# A nanobody against a carboxymuconolactone decarboxylase family protein

The starting design was a 122-residue nanobody, modelled against a helical surface of a carboxymuconolactone decarboxylase family protein from Pseudomonadota.

Target sequence: MLINSIYGNIYQRGVLTTKERHIATLSALIAMGGSKRQLSFQGLAAYKLGITKEEIQEILIQNAIFSGFTRAMNAAVLLDEAYKKYVQGKDSEA

Starting nanobody: QVQLVESGGGSVQAGGSLRLSCAASGSISSIVAVGWYRQAPGKQRELVAAIFSSGFILYADFVKGRFTISRDNAKNTVYLQMNSLKPEDTAVYYCKAYDRLDREDLDIEDYWGQGTQVTVSS

The predicted pose of the binder on its target:
């Protein structure tokens, strides 16, 4: 639902799965920096797409090496907050 | 206001172990992450490891599995277990807290501890 509304044309091209494409999207946002609202939104979307907390941790570890620790730390704060929102929203819906 | 007190530093021979502690007090409910940094003489302060309120963990590449960061929420304390220590690990280790003051702006304030010396002799 969310992915089709926002990313429909790109995410539906095939070859890469939706999950693979969203992991690539997160990595691009982490590396660019400065887009706090986009990273917060796409982090929440990642969890809704079934990307796990453990997988997000691996993405952050990889980006600490390739994008630098400052970019990785800033992203980790936002993705951590997105995880808390995801869990909170899930509890409210359950 | 957040206050951080590091402890557990000291001298050890190469291959040894140390456990650093970072105890947080004050207005700690808005802390979103705690990190360990180190600074050797003449070098820039560098990240060693960080743990986030959701349990996310980051390690610097040079850690290579030798250090483990953990948290005891009951004691408001973050630990850095350092194993297989090398002379290159000699530095002052600082604890840093990331405090989120304004959810709308995503502003983050930094608080530093005073540092604890780790010395690894060959």
């Amino acid at each position: 639902m969310l992915i089709n509304s926002i990313y429909g044309n790109i995410y539906q091209r095939g070859v890469l799965t939706t999950k693979e494409r969203h992991i690539a999207t997160l990595s691009a946002l982490i590396a660019m920096g400065g887009s706090k609202r986009q990273l917060s939104f796409q982090g929440l979307a990642a969890y809704k797409l079934g990307i796990t907390k453990e997988e997000i941790q691996e993405i952050l570890i990889q980006n600490a090496i390739f994008s630098g620790f400052t970019r990785a730390m800033n992203a980790a704060v936002l993705l951590d907050e997105a995880y808390k929102k995801y869990v909170q929203g899930k509890d409210s819906e359950a | 206001q957040v206050q951080l007190v590091e402890s557990g530093g000291g001298s050890v021979q190469a291959g040894g172990s140390l456990r650093l502690s970072c105890a947080a007090s004050g207005s700690i409910s808005s802390i979103v992450a705690v990190g360990w940094y180190r600074q050797a003489p003449g070098k820039q302060r560098e990240l060693v490891a960080a743990i986030f309120s959701s349990g996310f963990i980051l390690y610097a590449d040079f850690v290579k599995g030798r250090f483990t960061i953990s948290r005891d929420n009951a004691k408001n304390t973050v630990y850095l277990q350092m194993n297989s220590l090398k002379p290159e690990d000699t530095a002052v280790y600082y604890c840093k807290a990331y405090d989120r003051l304004d959810r709308e702006d995503l502003d983050i304030e930094d608080y530093w501890g005073q540092g604890t010396q780790v010395t690894v002799s060959s």

The binder's CDR2 loop laid Phe52, Phe56 and Leu58 against hydrophobic target residues, including Leu60, Met73 and Leu79, while its Ser53 and Ser54 hydrogen-bonded to target Asp80. The framework covered target Phe69, and Arg100 of CDR3 formed a salt bridge with target Glu81.

Every structure and binding outcome here was computed, and none came from measurement. Numbering is sequential along each chain, without an antibody scheme, and all replacements are in the binder.

## The CDR2 turn and target Asp80

Round 1 introduced Ser54Thr/Gly55Tyr/Ile57Leu. Ser54 had hydrogen-bonded to target Lys53 and Asp80, Gly55 had grazed both, and the Ile57 backbone had bonded to target Gln57. Predicted affinity fell. No reliable pose emerged, so crowding of the turn was only a possible cause.

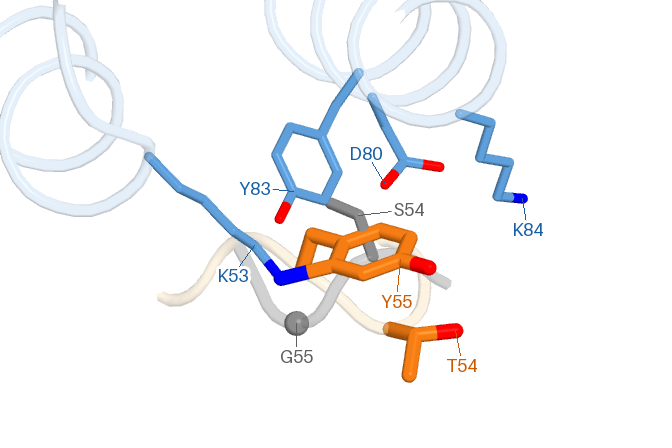
Gly55Tyr and Ser54Thr are shown with old side chains gray, new ones orange, and target Lys53, Asp80, Tyr83 and Lys84 blue. Dashes in these pictures mark polar contacts in a single prediction; the text counts only contacts that most of the models share.

Round 2 tried Ser54Phe/Tyr98Trp/Arg100Thr, changing residues that had met target Asp80, Met73 and Glu81, respectively. Modelled binding was weaker than for the parent sequence. The variant could not be placed confidently, and no single replacement could be blamed.

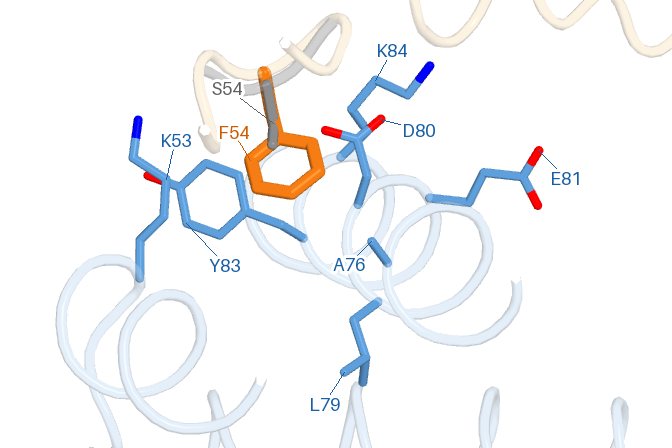
Ser54Phe is laid onto the earlier pose, near target Lys53, Asp80 and Lys84.

Round 3 made Ile28Thr/Ser54Ala. Ile28 had lacked steady target contact, whereas Ser54 had bonded to target Asp80 through both backbone and hydroxyl. The pair appeared to boost predicted binding greatly and was carried forward. Ala54 rested against target Asp80 and Lys84, and the backbones of binder Gly55 and Phe56 gained bonds to that aspartate, although binder Ser53 lost its hydrogen bonds. Removing the hydroxyl may have let the turn wrap its backbone around the carboxylate, but this round did not separate the two replacements.

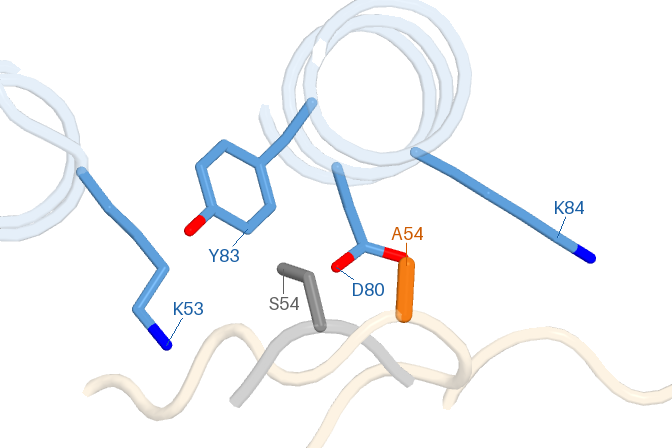
Ser54Ala is shown with target Lys53, Asp80, Tyr83 and Lys84.

## The CDR3 rim and the CDR2 strand

Round 4 tested Arg103Glu, at a position without a steady target partner. In the prediction, it seemed inconsequential for binding, and the parent sequence stayed. Glu103 only brushed target Lys85, suggesting that charge mattered little there.

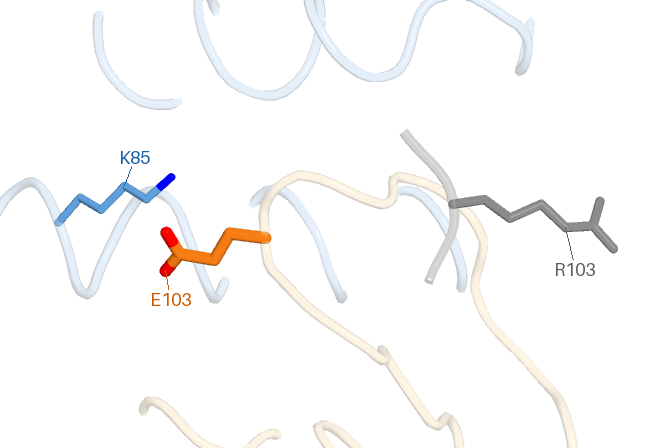
Arg103Glu is shown near target Lys85, with the old binder laid onto the new pose.

Round 5 brought Phe56Thr/Tyr98Phe. Phe56 had covered a patch including target Ile56, Leu60 and Leu79, and Tyr98 had rested on target Met73. According to the model, the pair likely diminished binding sharply. Phe98 kept its contact, but Thr56 engaged only target Asp80. Its added hydrogen bond probably could not repay the lost hydrophobic packing.

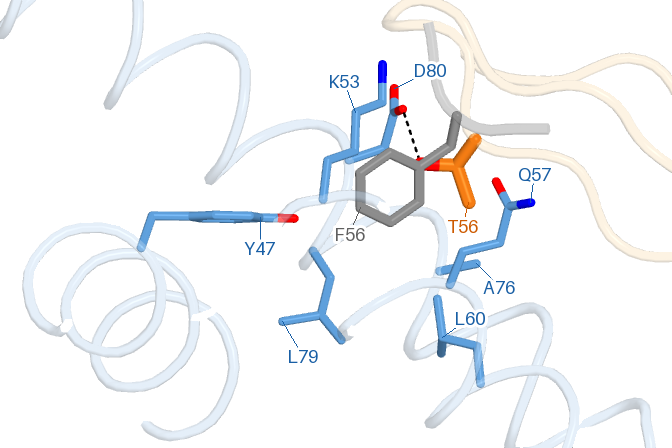
Phe56Thr is shown with target Lys53, Leu60, Leu79 and Asp80.

Round 6 introduced Leu58Val/Leu106Ile. Leu58 had lain against target Gln57 and Leu60, and Leu106 against target Lys36. Computed affinity fell steeply. Both new residues merely skimmed the target, and binder positions 55 and 56 lost their backbone bonds to target Asp80. Side chains that branch next to the backbone may have lacked leucine's reach or shape.

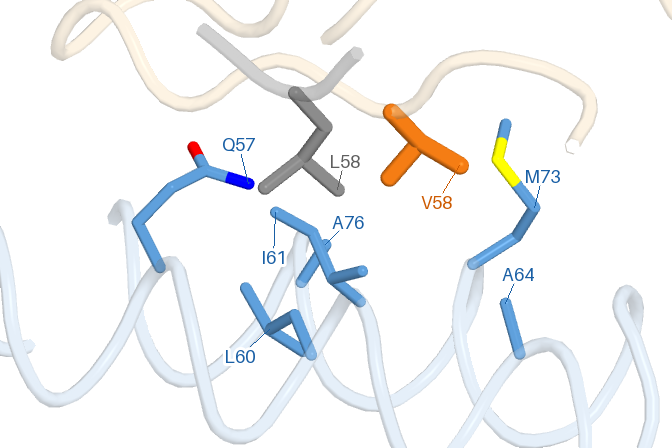
Leu58Val is shown with target Gln57, Leu60, Ile61 and Ala64.

Round 7 made Tyr59Phe, where the tyrosine had lightly touched target Ile61. Predicted binding was weaker than for the parent sequence. Phe59 grazed target Phe69, while binder Gly55 lost its bond to target Asp80 and binder Phe56 left target Leu79. The hydroxyl may have helped position CDR2, though its direct contacts did not explain the result.

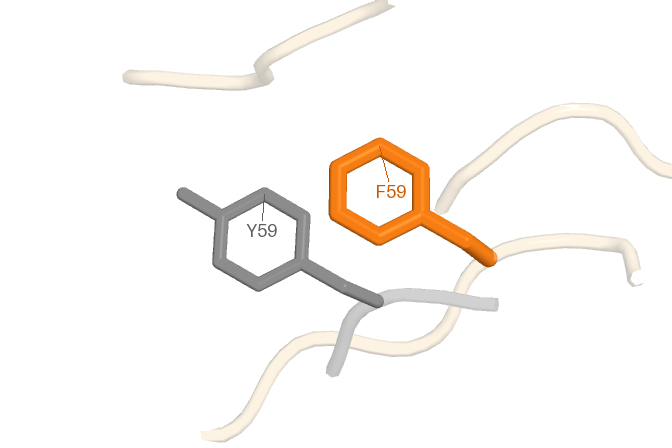
Tyr59Phe is shown with no target residue close enough to draw.

Round 8 combined Val32Thr/Phe56Tyr/Arg100Ile. The old residues had engaged target Val77, the Leu60/Leu79 patch and Glu81, respectively. The set appeared to compromise modelled binding severely. Thr32 hydrogen-bonded to target Asp80 and Glu81, and Tyr56 to target Tyr47, but the salt bridge and the packing against target Leu79 disappeared. The new polar contacts apparently did not make up for these losses.

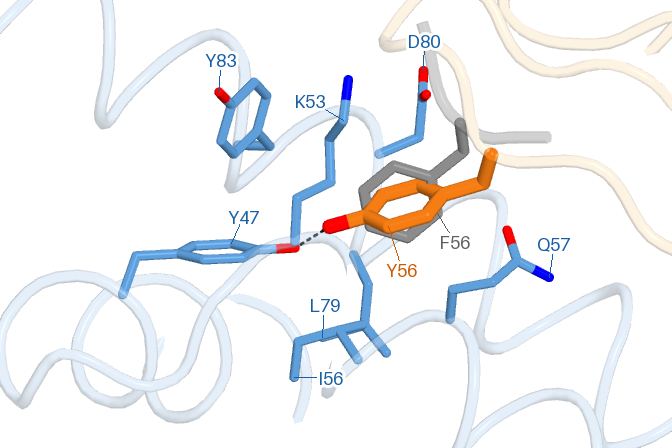
Phe56Tyr is shown with target Tyr47, Lys53, Leu79 and Asp80.

Round 9 tried Phe56Ile/Arg103Glu/Asp105Asn. Phe56 had covered the hydrophobic patch, Arg103 had lacked a steady partner, and Asp105 had brushed target Lys36. The combination seemed favorable to predicted binding and became the parent sequence. Ile56 still met target Lys53, Leu79 and Asp80, and the backbone of binder Ser53 gained a bond to that aspartate. Glu103 and Asn105 only grazed the target around Arg37. A compact hydrophobe may have let the turn settle, although the credit could not be assigned to one replacement.

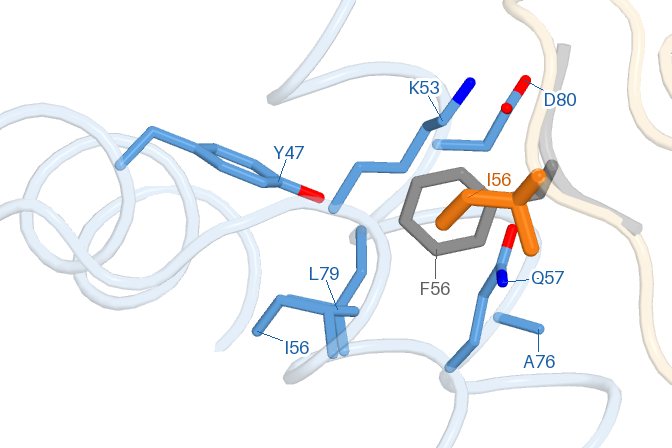
Phe56Ile is shown with target Lys53, Ile56, Leu79 and Asp80.

## The CDR2 turn and its flanks

Round 10 made Phe52Gly/Gly55Leu/Arg100Glu. Phe52 had covered target Met73, Ala76, Val77 and Asp80, the Gly55 backbone had bonded to target Lys53 and Asp80, and Arg100 had paired with target Glu81. By the model's account, binding likely diminished greatly. No dependable pose remained. Losing the ring, crowding the turn and pairing like charges were all plausible causes.

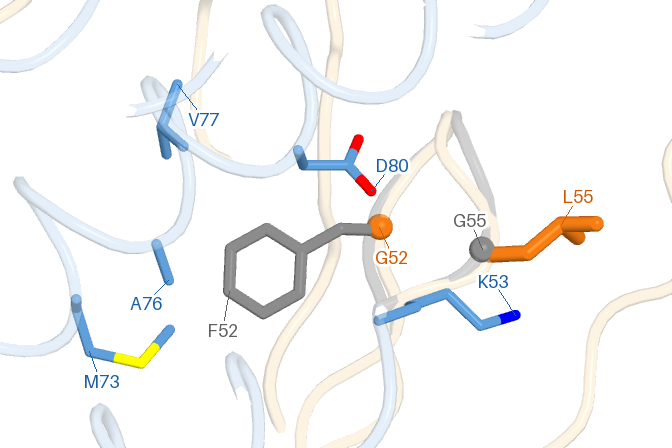
Phe52Gly and Gly55Leu are laid onto the earlier pose, near target Lys53, Met73, Val77 and Asp80.

Round 11 tested Gly55Tyr alone, replacing the glycine that had bonded to target Lys53 and Asp80. Predicted affinity dropped sharply, and the binder's placement became uncertain. Glycine permits backbone angles that other residues resist, so the turn may have needed that freedom or simply lacked room for a large side chain.

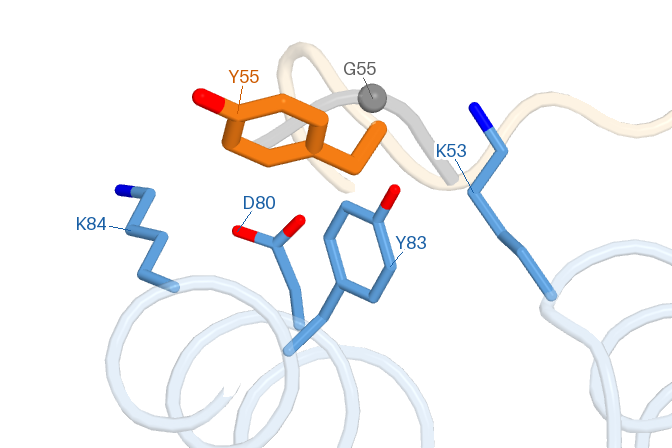
Gly55Tyr is shown with target Lys53, Asp80, Tyr83 and Lys84.

Round 12 restored the starting serine with Ala54Ser, where alanine had nestled against target Asp80 and Lys84. Computed binding was far weaker than for the parent sequence. The hydroxyl bonded to target Asp80 again, while binder Ser53 and Gly55 lost their backbone bonds to it. This single replacement isolated the value of alanine, and suggested that the hydroxyl competed with the loop's own backbone for the carboxylate.

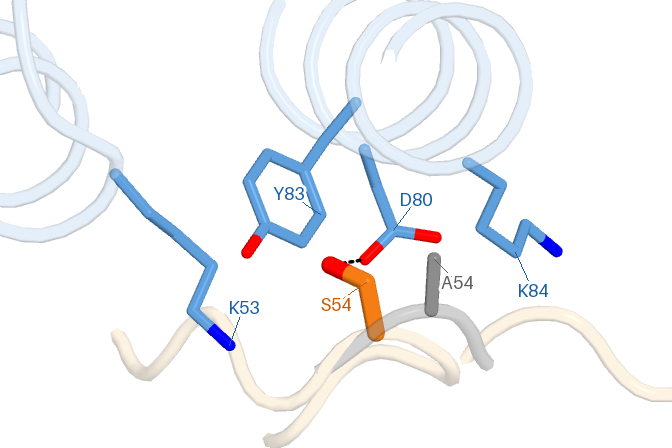
Ala54Ser is shown with target Lys53, Asp80, Tyr83 and Lys84.

Round 13 combined Ser53Tyr/Ile56Arg/Leu106Val. Binder Ser53 and Ile56 had both bonded to target Asp80, the isoleucine also meeting target Lys53 and Leu79, and Leu106 had touched target Lys36, Arg37 and Leu78. The set appeared to compromise predicted binding heavily and gave no trustworthy pose. One possible cause was a positive charge on a hydrophobic patch beside a target lysine.

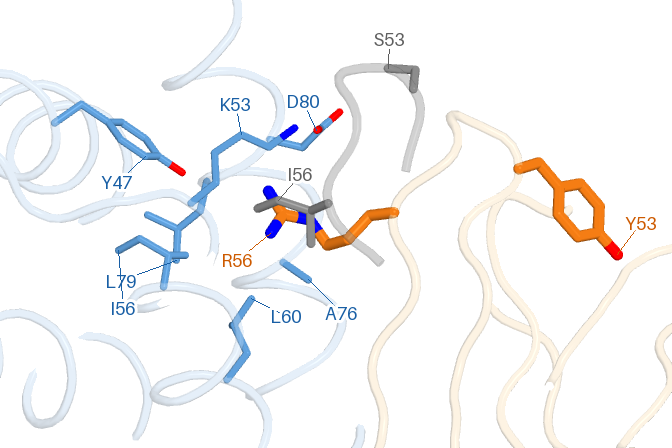
Ile56Arg and Ser53Tyr are shown with target Lys53, Leu60, Leu79 and Asp80.

Round 14 brought Phe52Tyr/Ala54Lys. Phe52 had lain along the target helix from Met73 to Asp80, and Ala54 against target Asp80 and Lys84. The pair seemed strongly unfavorable to modelled binding, and the pose was unresolved. Lysine may have been too large for the turn, or the tyrosine hydroxyl costly to bury.

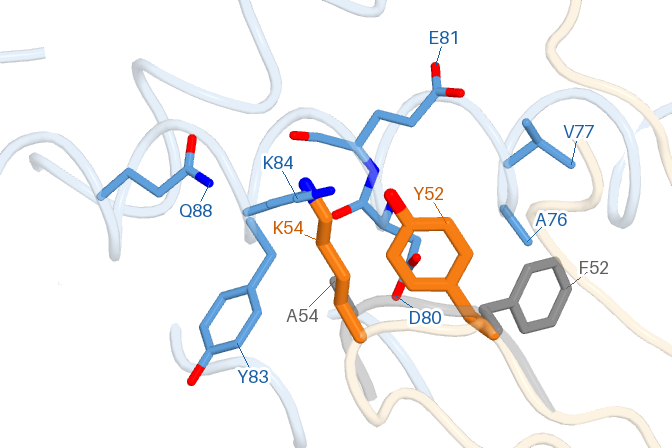
Phe52Tyr and Ala54Lys are laid onto the earlier pose, near target Val77, Asp80 and Lys84.

Round 15 made Ala50Phe/Ile56Phe. The alanine had touched target Met73, and the isoleucine target Lys53, Leu79 and Asp80. The model indicated that binding likely diminished greatly. Phe50 still met target Met73, but Phe56 lacked the contact with target Leu79 and the backbone bond to target Asp80. Because Phe56 had made both in an earlier parent sequence, bulk at binder position 50 may have displaced the loop.

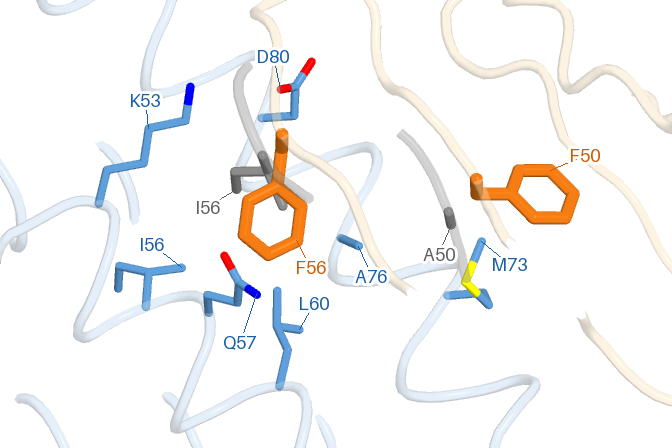
Ile56Phe and Ala50Phe are shown with target Lys53, Leu60, Met73 and Asp80.

## CDR3 and the neighboring contacts

Round 16 introduced Ala54Thr/Arg100Trp/Glu104Asp. Ala54 had sat against target Asp80 and Lys84, Arg100 had paired with target Glu81, and the Glu104 backbone had bonded to target Arg37. Predicted affinity fell steeply, leaving no credible pose. A larger, polar residue in the turn and removal of the salt bridge could each have contributed.

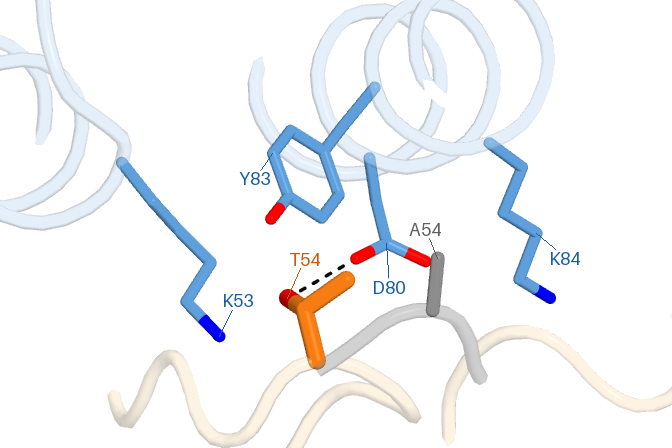
Ala54Thr is shown with target Lys53, Asp80, Tyr83 and Lys84.

Round 17 tested Asp99Leu, at a position with no lasting target contact. Modelled binding was stronger than for the parent sequence, and the replacement was kept. Leu99 made no steady contact either, so the interface did not explain the gain, though an effect on the shape of CDR3 was possible.

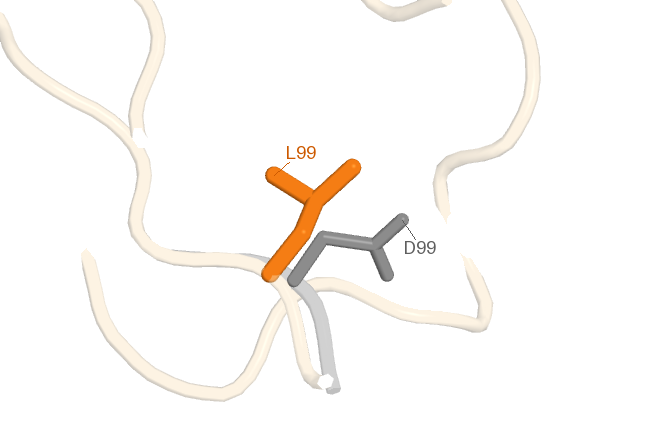
Asp99Leu is shown with no target residue close enough to draw.

Round 18 tried Tyr98Arg/Ile108Leu, whose old residues had rested on target Met73 and Val77, respectively. The pair appeared to compromise predicted binding. Leu108 kept its contact, whereas Arg98 left target Met73 and hydrogen-bonded to target Asn74. An aromatic ring probably suited the methionine better than a charged group did.

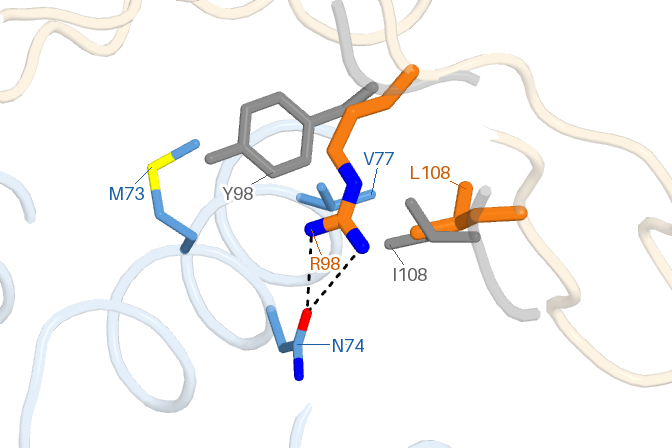
Tyr98Arg and Ile108Leu are shown with target Met73, Asn74 and Val77.

## The whole interface

The best design came from round 17 and carried Ile28Thr/Ser54Ala/Phe56Ile/Asp99Leu/Arg103Glu/Asp105Asn. It was predicted to bind far better than the starting design, with a confidently modelled interface.

Final nanobody: QVQLVESGGGSVQAGGSLRLSCAASGSTSSIVAVGWYRQAPGKQRELVAAIFSAGIILYADFVKGRFTISRDNAKNTVYLQMNSLKPEDTAVYYCKAYLRLDEENLDIEDYWGQGTQVTVSS

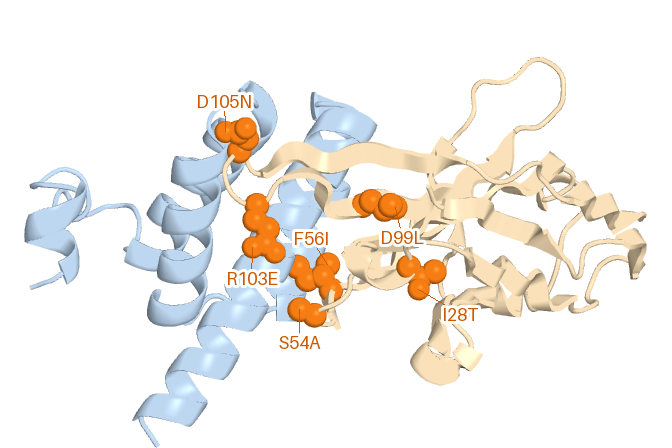
The final complex is shown with the target pale blue, the binder pale orange, and side chains that differ from the start as orange spheres.

The predictions favored a compact CDR2 turn whose backbone, from binder position 53 to 56, hydrogen-bonded to target Asp80. Single replacements supported alanine at 54 and glycine at 55, along with tyrosine at 59 and leucine at 99, both of which seemed to act indirectly.

Evidence for the other binder positions came from combined replacements and was less certain. It favored a nonpolar residue such as isoleucine at 56, phenylalanine at 52, leucines at 58 and 106, a small residue at 50, tyrosine at 98 against target Met73, and arginine at 100 opposite target Glu81.

The predictions argued against bulk in the turn, a hydroxyl at binder position 54, and trading hydrophobic packing for side-chain hydrogen bonds.